Student: The target is the enamine deaminase RidA from an unclassified Arthrobacter: MKRKLEAATVGPFSAGIISDGICYLSAQGGLDPMTGDVVPGGIRAETRQAMENIAAILASGGMTLDDVLTVTCYLTDISEWPAMNEEYASHFGADQILPARTAVAVAALPLNLRIEIAATARAPR

The starting nanobody, numbered sequentially along its chain, is: QVQLQESGGGLVQAGGSLRLSCAASGSTSSILFMGWYRQAPGKQREFVAISYGGGTLYAGSVKGRFTISRDNAKNTVYLQMNSLEPEDTAVYYCNVHDRHKMYWGQGTQVTVSA

The predicted pose of the binder on its target:
């Protein structure tokens, strides 16, 4: 049965959808969840905030980053990939099985974000 | 190891307010997220609110009525519940976690009478 995560959103989408033991998360950018502003500090700061936003939304459904199965990173400037990758890696444990990942460049992201990160996760049934 | 102690539950009439508290002790330096969940009779435990990185996330059903706040010096999270309705009746659980492991309190009962 399809169900949504109860985390509130401000747009025409759910924060995440659970069906058949999988959670499909809306992509998250480096936005301050209180103000909606892009956090200062460039790609590293935006990546950190996006990962924290993902972790918080997962927590609303009883999940953690250990449950993440797939990740897609959408960058507006592929030259920032090494800096993004260093920050991204810091969110996972040394012995954790890492999610499958794709990273690609796109022409633009909303709100002039440098990165958005989409994810899927295993979910409690 | 993290230990959690909730307090502040009770009986209140509809329209009333309660403030819940949860103090974390033990290995608290790794805690990134502190929050609240609830479980009504016959229902699954559901998300209420979480505090992280100076920000908050609320369930749609409580946004505007409930306010989460946090005192990092005391490792304590609060839930101010205003405009309570009978459907808010539940056991409220404190939850804290790093990015990978969750810790749960024993729960505190909130009962909202019509």

Tutor: The structures and binding effects here are model predictions, so experiments might show something different.

Student: What does Y52->W/R99->F do to the binder?

Tutor: In CDR2, Y52 lies against target P33, E52 and A56 and hydrogen-bonds to N53. In CDR3, R99 forms a salt bridge with target E52 and hydrogen bonds with H91 and the L65 backbone. The pair is predicted to weaken binding greatly. No reliable pose emerges, but losing those polar side-chain groups may contribute.

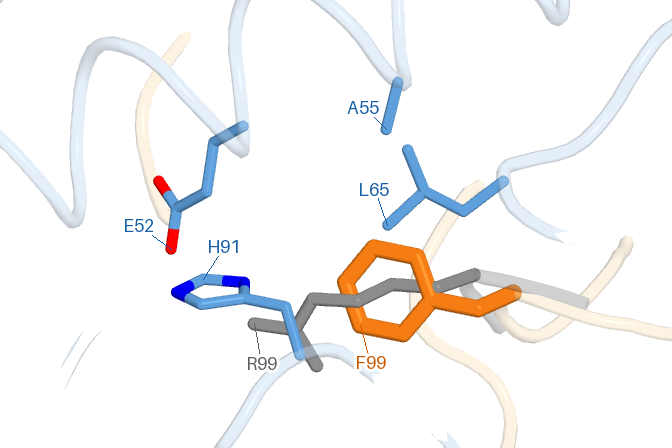
R99->F near target E52, L65 and H91, with the old side chain gray, the new one orange and target residues blue. Each close-up shows one of several predicted models, with close polar atoms joined by dashes; the description keeps to bonds found in a majority of the models.

Student: What about G55->L/H97->M?

Tutor: G55 in CDR2 grazes target P33 and M34, while H97 in CDR3 rests on target A59. This mutant comes out far behind in the prediction. Its placement is uncertain, and neither mutation can be blamed alone.

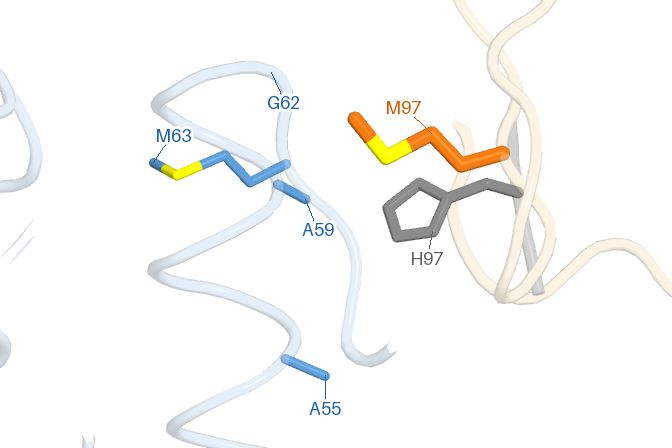
H97->M beside target A55, A59 and G62.

Student: And I50->Y by itself?

Tutor: I50 in CDR2 only brushes the target helix at A56 and A59. Tyrosine is expected to hurt badly. The model cannot place the binder confidently; perhaps the ring lacks room.

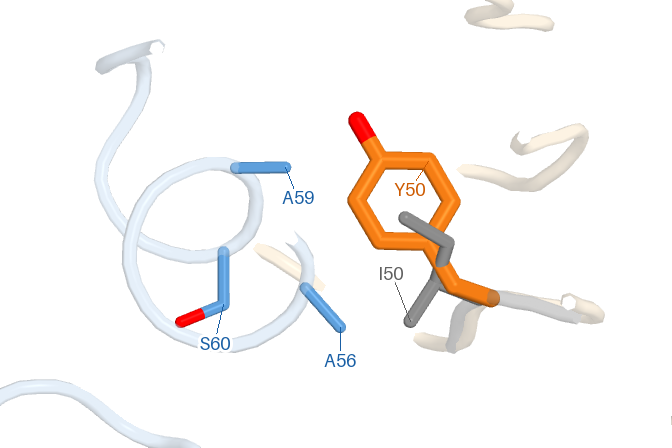
I50->Y facing target A56, A59 and S60.

Student: How does G55->L/L57->F fare?

Tutor: G55 skims target P33 and M34, and L57 in CDR2 nestles among target A7, A56 and I57. The mutant is much less likely to bind, by the model. Added bulk may interfere, though there is no dependable pose to show it.

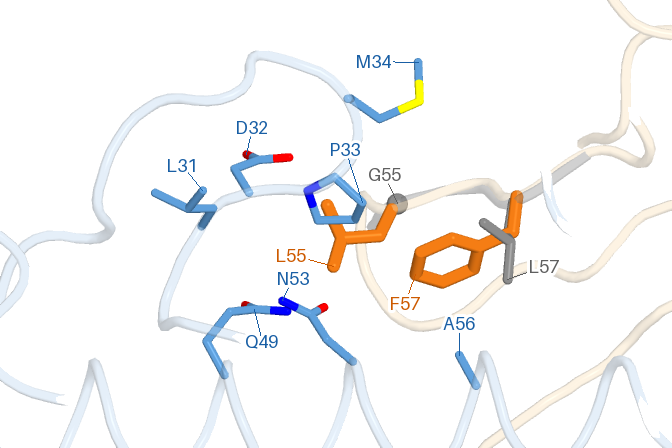
G55->L/L57->F laid onto the earlier design's pose, near target P33, M34 and A56.

Student: What happens with G54->D/G55->A?

Tutor: Both CDR2 glycines lightly touch target M34, and G55 also reaches P33. Replacing them is predicted to be very harmful. The pose is unresolved; the loop may need backbone angles that glycine adopts most easily.

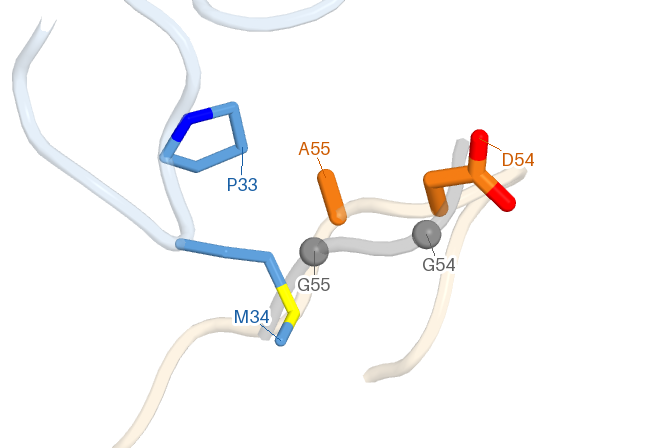
G54->D/G55->A next to target P33 and M34.

Student: And Y52->H/R99->S?

Tutor: These replace the side chains bonding to target N53, E52 and H91. The change is expected to hurt severely. No clear pose results, possibly because the shorter residues cannot reach those partners.

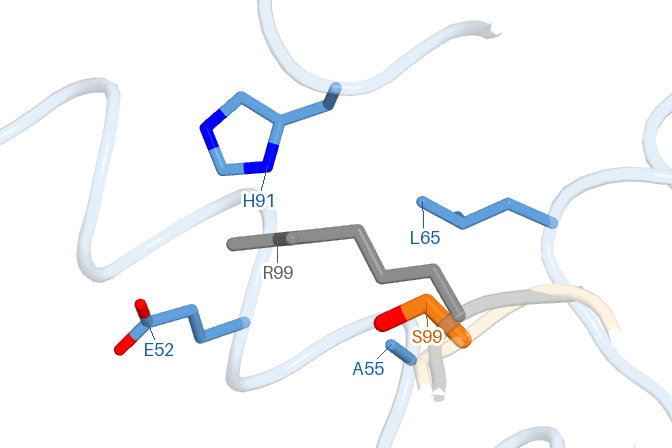
R99->S near target E52, L65 and H91.

Student: What of A59->G/R99->Y?

Tutor: Binder A59 in CDR2 touches target E6, and R99 engages target E52, L65 and H91. The mutant comes out behind in the prediction. Without a trustworthy pose, the contacts cannot say why.

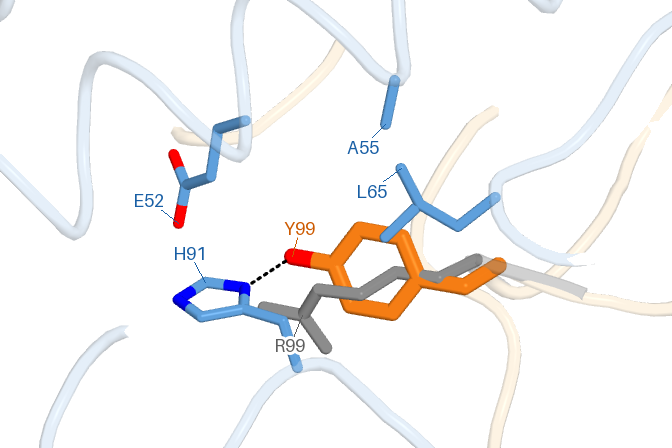
R99->Y beside target E52, L65 and H91.

Student: How about G55->A/L57->M?

Tutor: G55 borders target P33 and M34, while L57 meets target A7, A56 and I57. The pair is predicted to weaken binding sharply. Placement is again uncertain, but such modest substitutions suggest that CDR2 is sensitive to shape. The starting design remains the baseline.

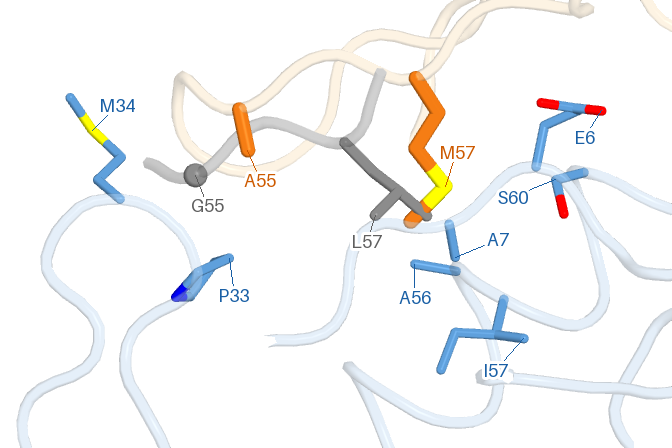
G55->A/L57->M with target A7, P33, M34, A56 and I57.

Student: What does L32->K/Y58->M do?

Tutor: L32 in CDR1 has no lasting target contact, and Y58 in CDR2 bonds backbone to backbone with target A8. This mutant is more likely to bind, by the model, and becomes the baseline. M58 keeps the backbone bond. K32 takes over the salt bridge to target E52 from R99, which now leans on target A55. The new charge pairing may explain the gain, though neither mutation is tested alone.

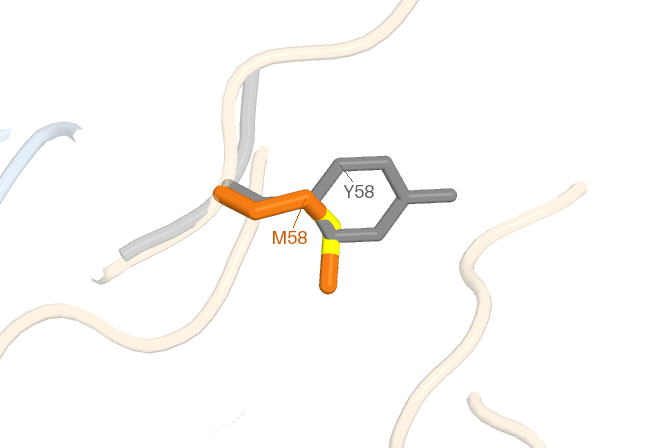
Y58->M, with no target residue close enough to be drawn.

Student: From there, what about Y52->D/R99->N?

Tutor: Y52 contacts target P33, N53 and A56; R99 contacts target A55, L65 and H91. The combination is predicted to be very harmful. It has no reliable pose, but trading an aromatic ring for an acid near target E52 could be costly.

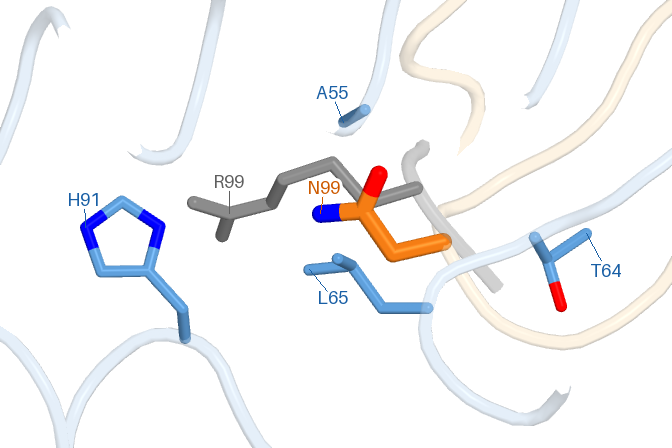
R99->N near target A55, L65 and H91.

Student: And R99->Q alone?

Tutor: R99 rests against target A55 and L65, bonding to the L65 backbone and to H91. Glutamine is predicted to strengthen binding and joins the baseline. It preserves all those contacts, so they do not explain the gain. With K32 pairing with target E52, a shorter, neutral side chain may do the remaining job at less cost.

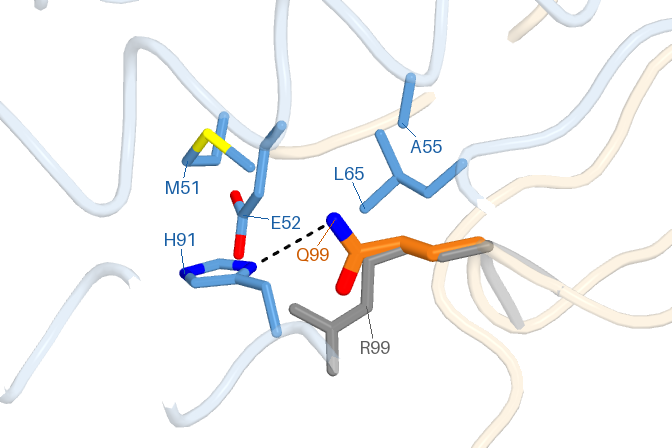
R99->Q among target E52, A55, L65 and H91.

Student: What does I50->Y do on this baseline?

Tutor: I50 now sits against target A59. The mutation is expected to hurt. Y50 retains that contact, and framework Y37 gains a hydrogen bond to the backbone of target G62, so the contacts leave the setback unexplained.

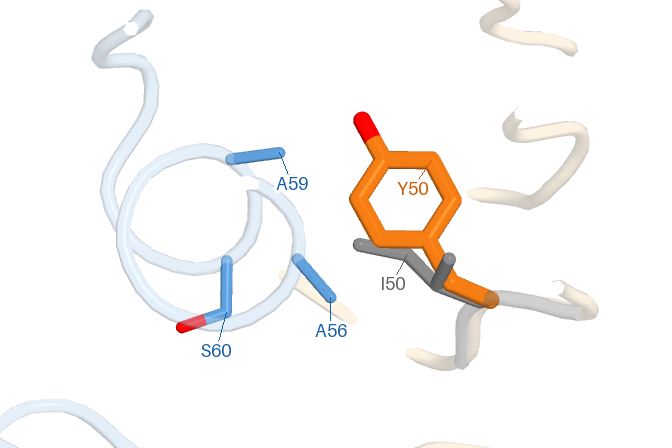
I50->Y beside target A56, A59 and S60.

Student: And I50->Y/Q99->F?

Tutor: I50 touches target A59, while Q99 meets target A55, L65 and H91. This mutant comes out far behind in the prediction. F99 lies against target E52, A55 and L65 but cannot keep the hydrogen bond to H91. Binder K32 loses its salt bridge, and binder H100 its backbone bond to target T64. Since I50->Y alone costs less, phenylalanine probably disrupts this polar network.

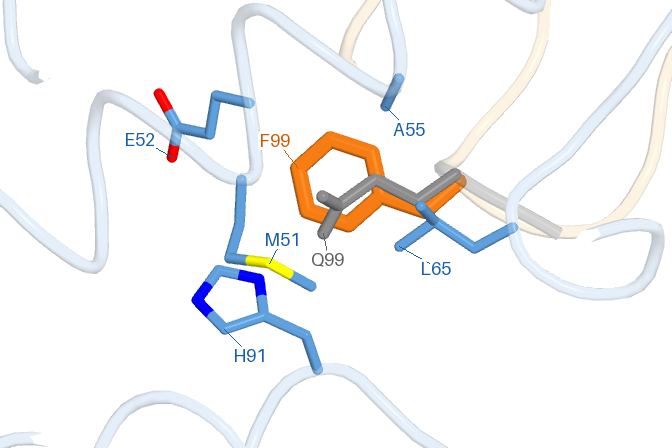
Q99->F among target E52, A55, L65 and H91.

Student: How does G53->N/G55->F turn out?

Tutor: These CDR2 glycines just reach the target loop spanning D32 to M34. The mutant is less likely to bind, by the model. Binder N53 hydrogen-bonds to target Q49 and E52, and F55 covers target D32, P33 and Q49, but binder Y52 loses contact with P33. The added contacts may come at the price of a distorted CDR2.

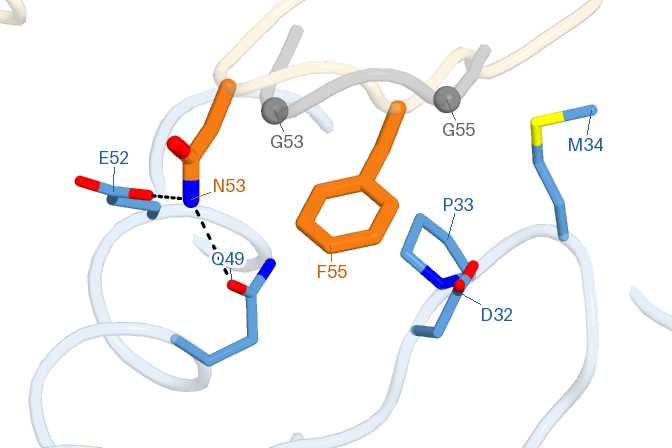
G53->N/G55->F near target D32, P33, Q49 and E52.

Student: What about F33->Y/L57->F?

Tutor: F33 in CDR1 lies over target E52, A55 and A56, and L57 over target A7, A56 and I57. The pair is predicted to weaken binding substantially. Both keep their partners, and Y33 adds a bond to the backbone of target E52. However, binder F47 leaves target A7, and M58 loses its backbone bond to target A8, suggesting that this target loop is pushed away.

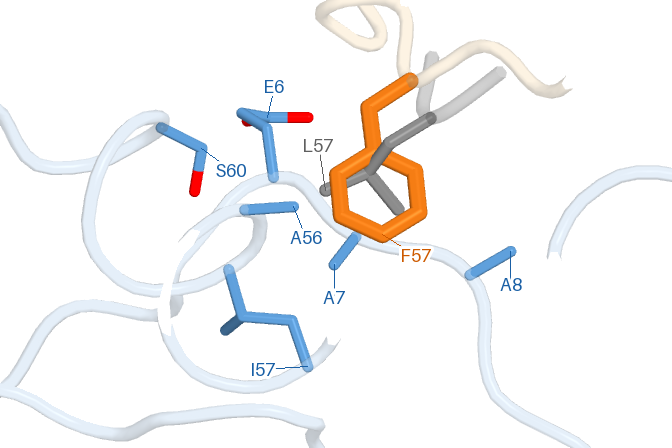
L57->F beside target A7, A8, A56 and I57.

Student: And L57->F on its own?

Tutor: Leucine sits between the target's loop residue A7 and helix residues A56 and I57. Phenylalanine is expected to hurt greatly, even alone. It touches the same residues, so the contacts offer no explanation; a flat, rigid ring may fit less well than branched leucine.

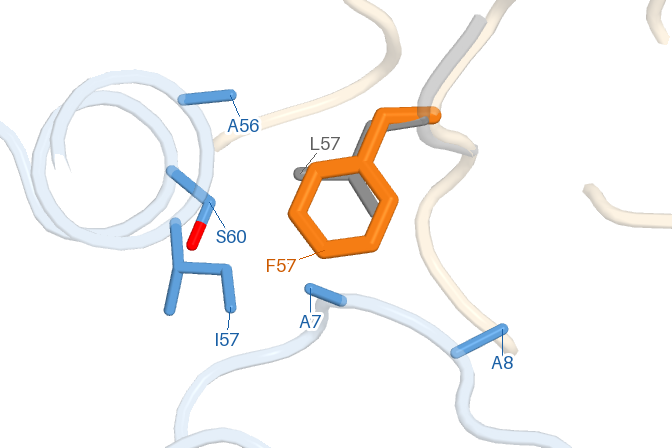
L57->F with target A7, A56, I57 and S60.

Student: What happens with I50->Y/H97->A?

Tutor: I50 and H97 both rest on target A59. The pair is predicted to be helpful and becomes the baseline. Y50 lies against target A59 and S60 and hydrogen-bonds to the A59 backbone, while binder Y37 gains bonds to the backbones of target S60 and G62. A97 makes no stable contact, and binder H100 and M102 lose contacts with target T64. Tyrosine comes out behind whenever H97 is present, so alanine probably makes room for it. H97->A is not tested alone.

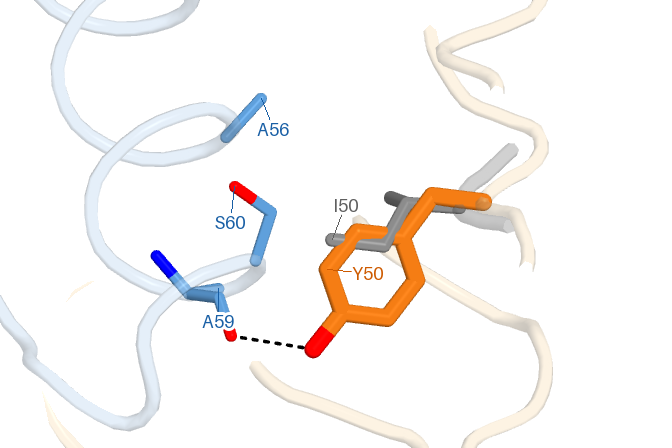
I50->Y against target A56, A59 and S60.

Student: Which design is best overall?

Tutor: The one carrying L32->K/I50->Y/Y58->M/H97->A/R99->Q comes out far ahead of the start in the prediction, with a confidently modelled interface: QVQLQESGGGLVQAGGSLRLSCAASGSTSSIKFMGWYRQAPGKQREFVAYSYGGGTLMAGSVKGRFTISRDNAKNTVYLQMNSLEPEDTAVYYCNVADQHKMYWGQGTQVTVSA

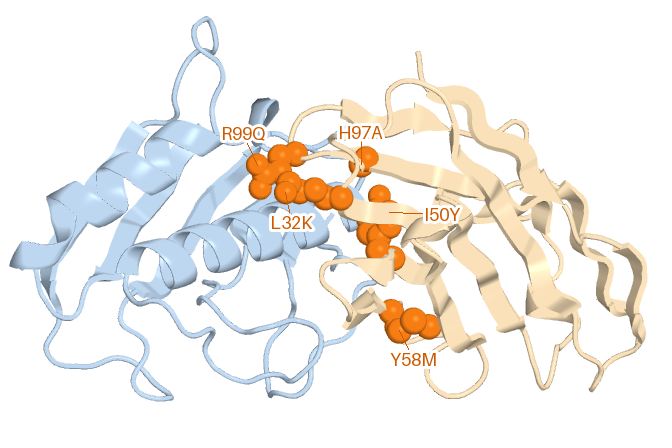
The final complex, with the target pale blue, the binder pale orange and side chains that differ from the start as orange spheres.

Student: What does this target want from a binder?

Tutor: The predictions favor aromatic residues at binder positions 33, 37, 47, 50 and 52, covering the target helix from E52 to S60, with the tyrosines adding hydrogen bonds. Y50 is favored only alongside the small A97. Leucine suits binder position 57, beside the backbone bonds from binder 58 and 60 to target A8 and E6. In CDR3, polar Q99 and H100 hold the target's L65, D66 and H91 patch, and M102 covers target A59 and G62. K32 with M58 is favored too, although the lysine's salt bridge is not among the final contacts.

They disfavor phenylalanine at binder 57 or 99. Every mutant replacing Y52 or the glycines at 53 to 55 also falls behind, though always with two mutations at once, so keeping that stretch of CDR2 is the cautious choice.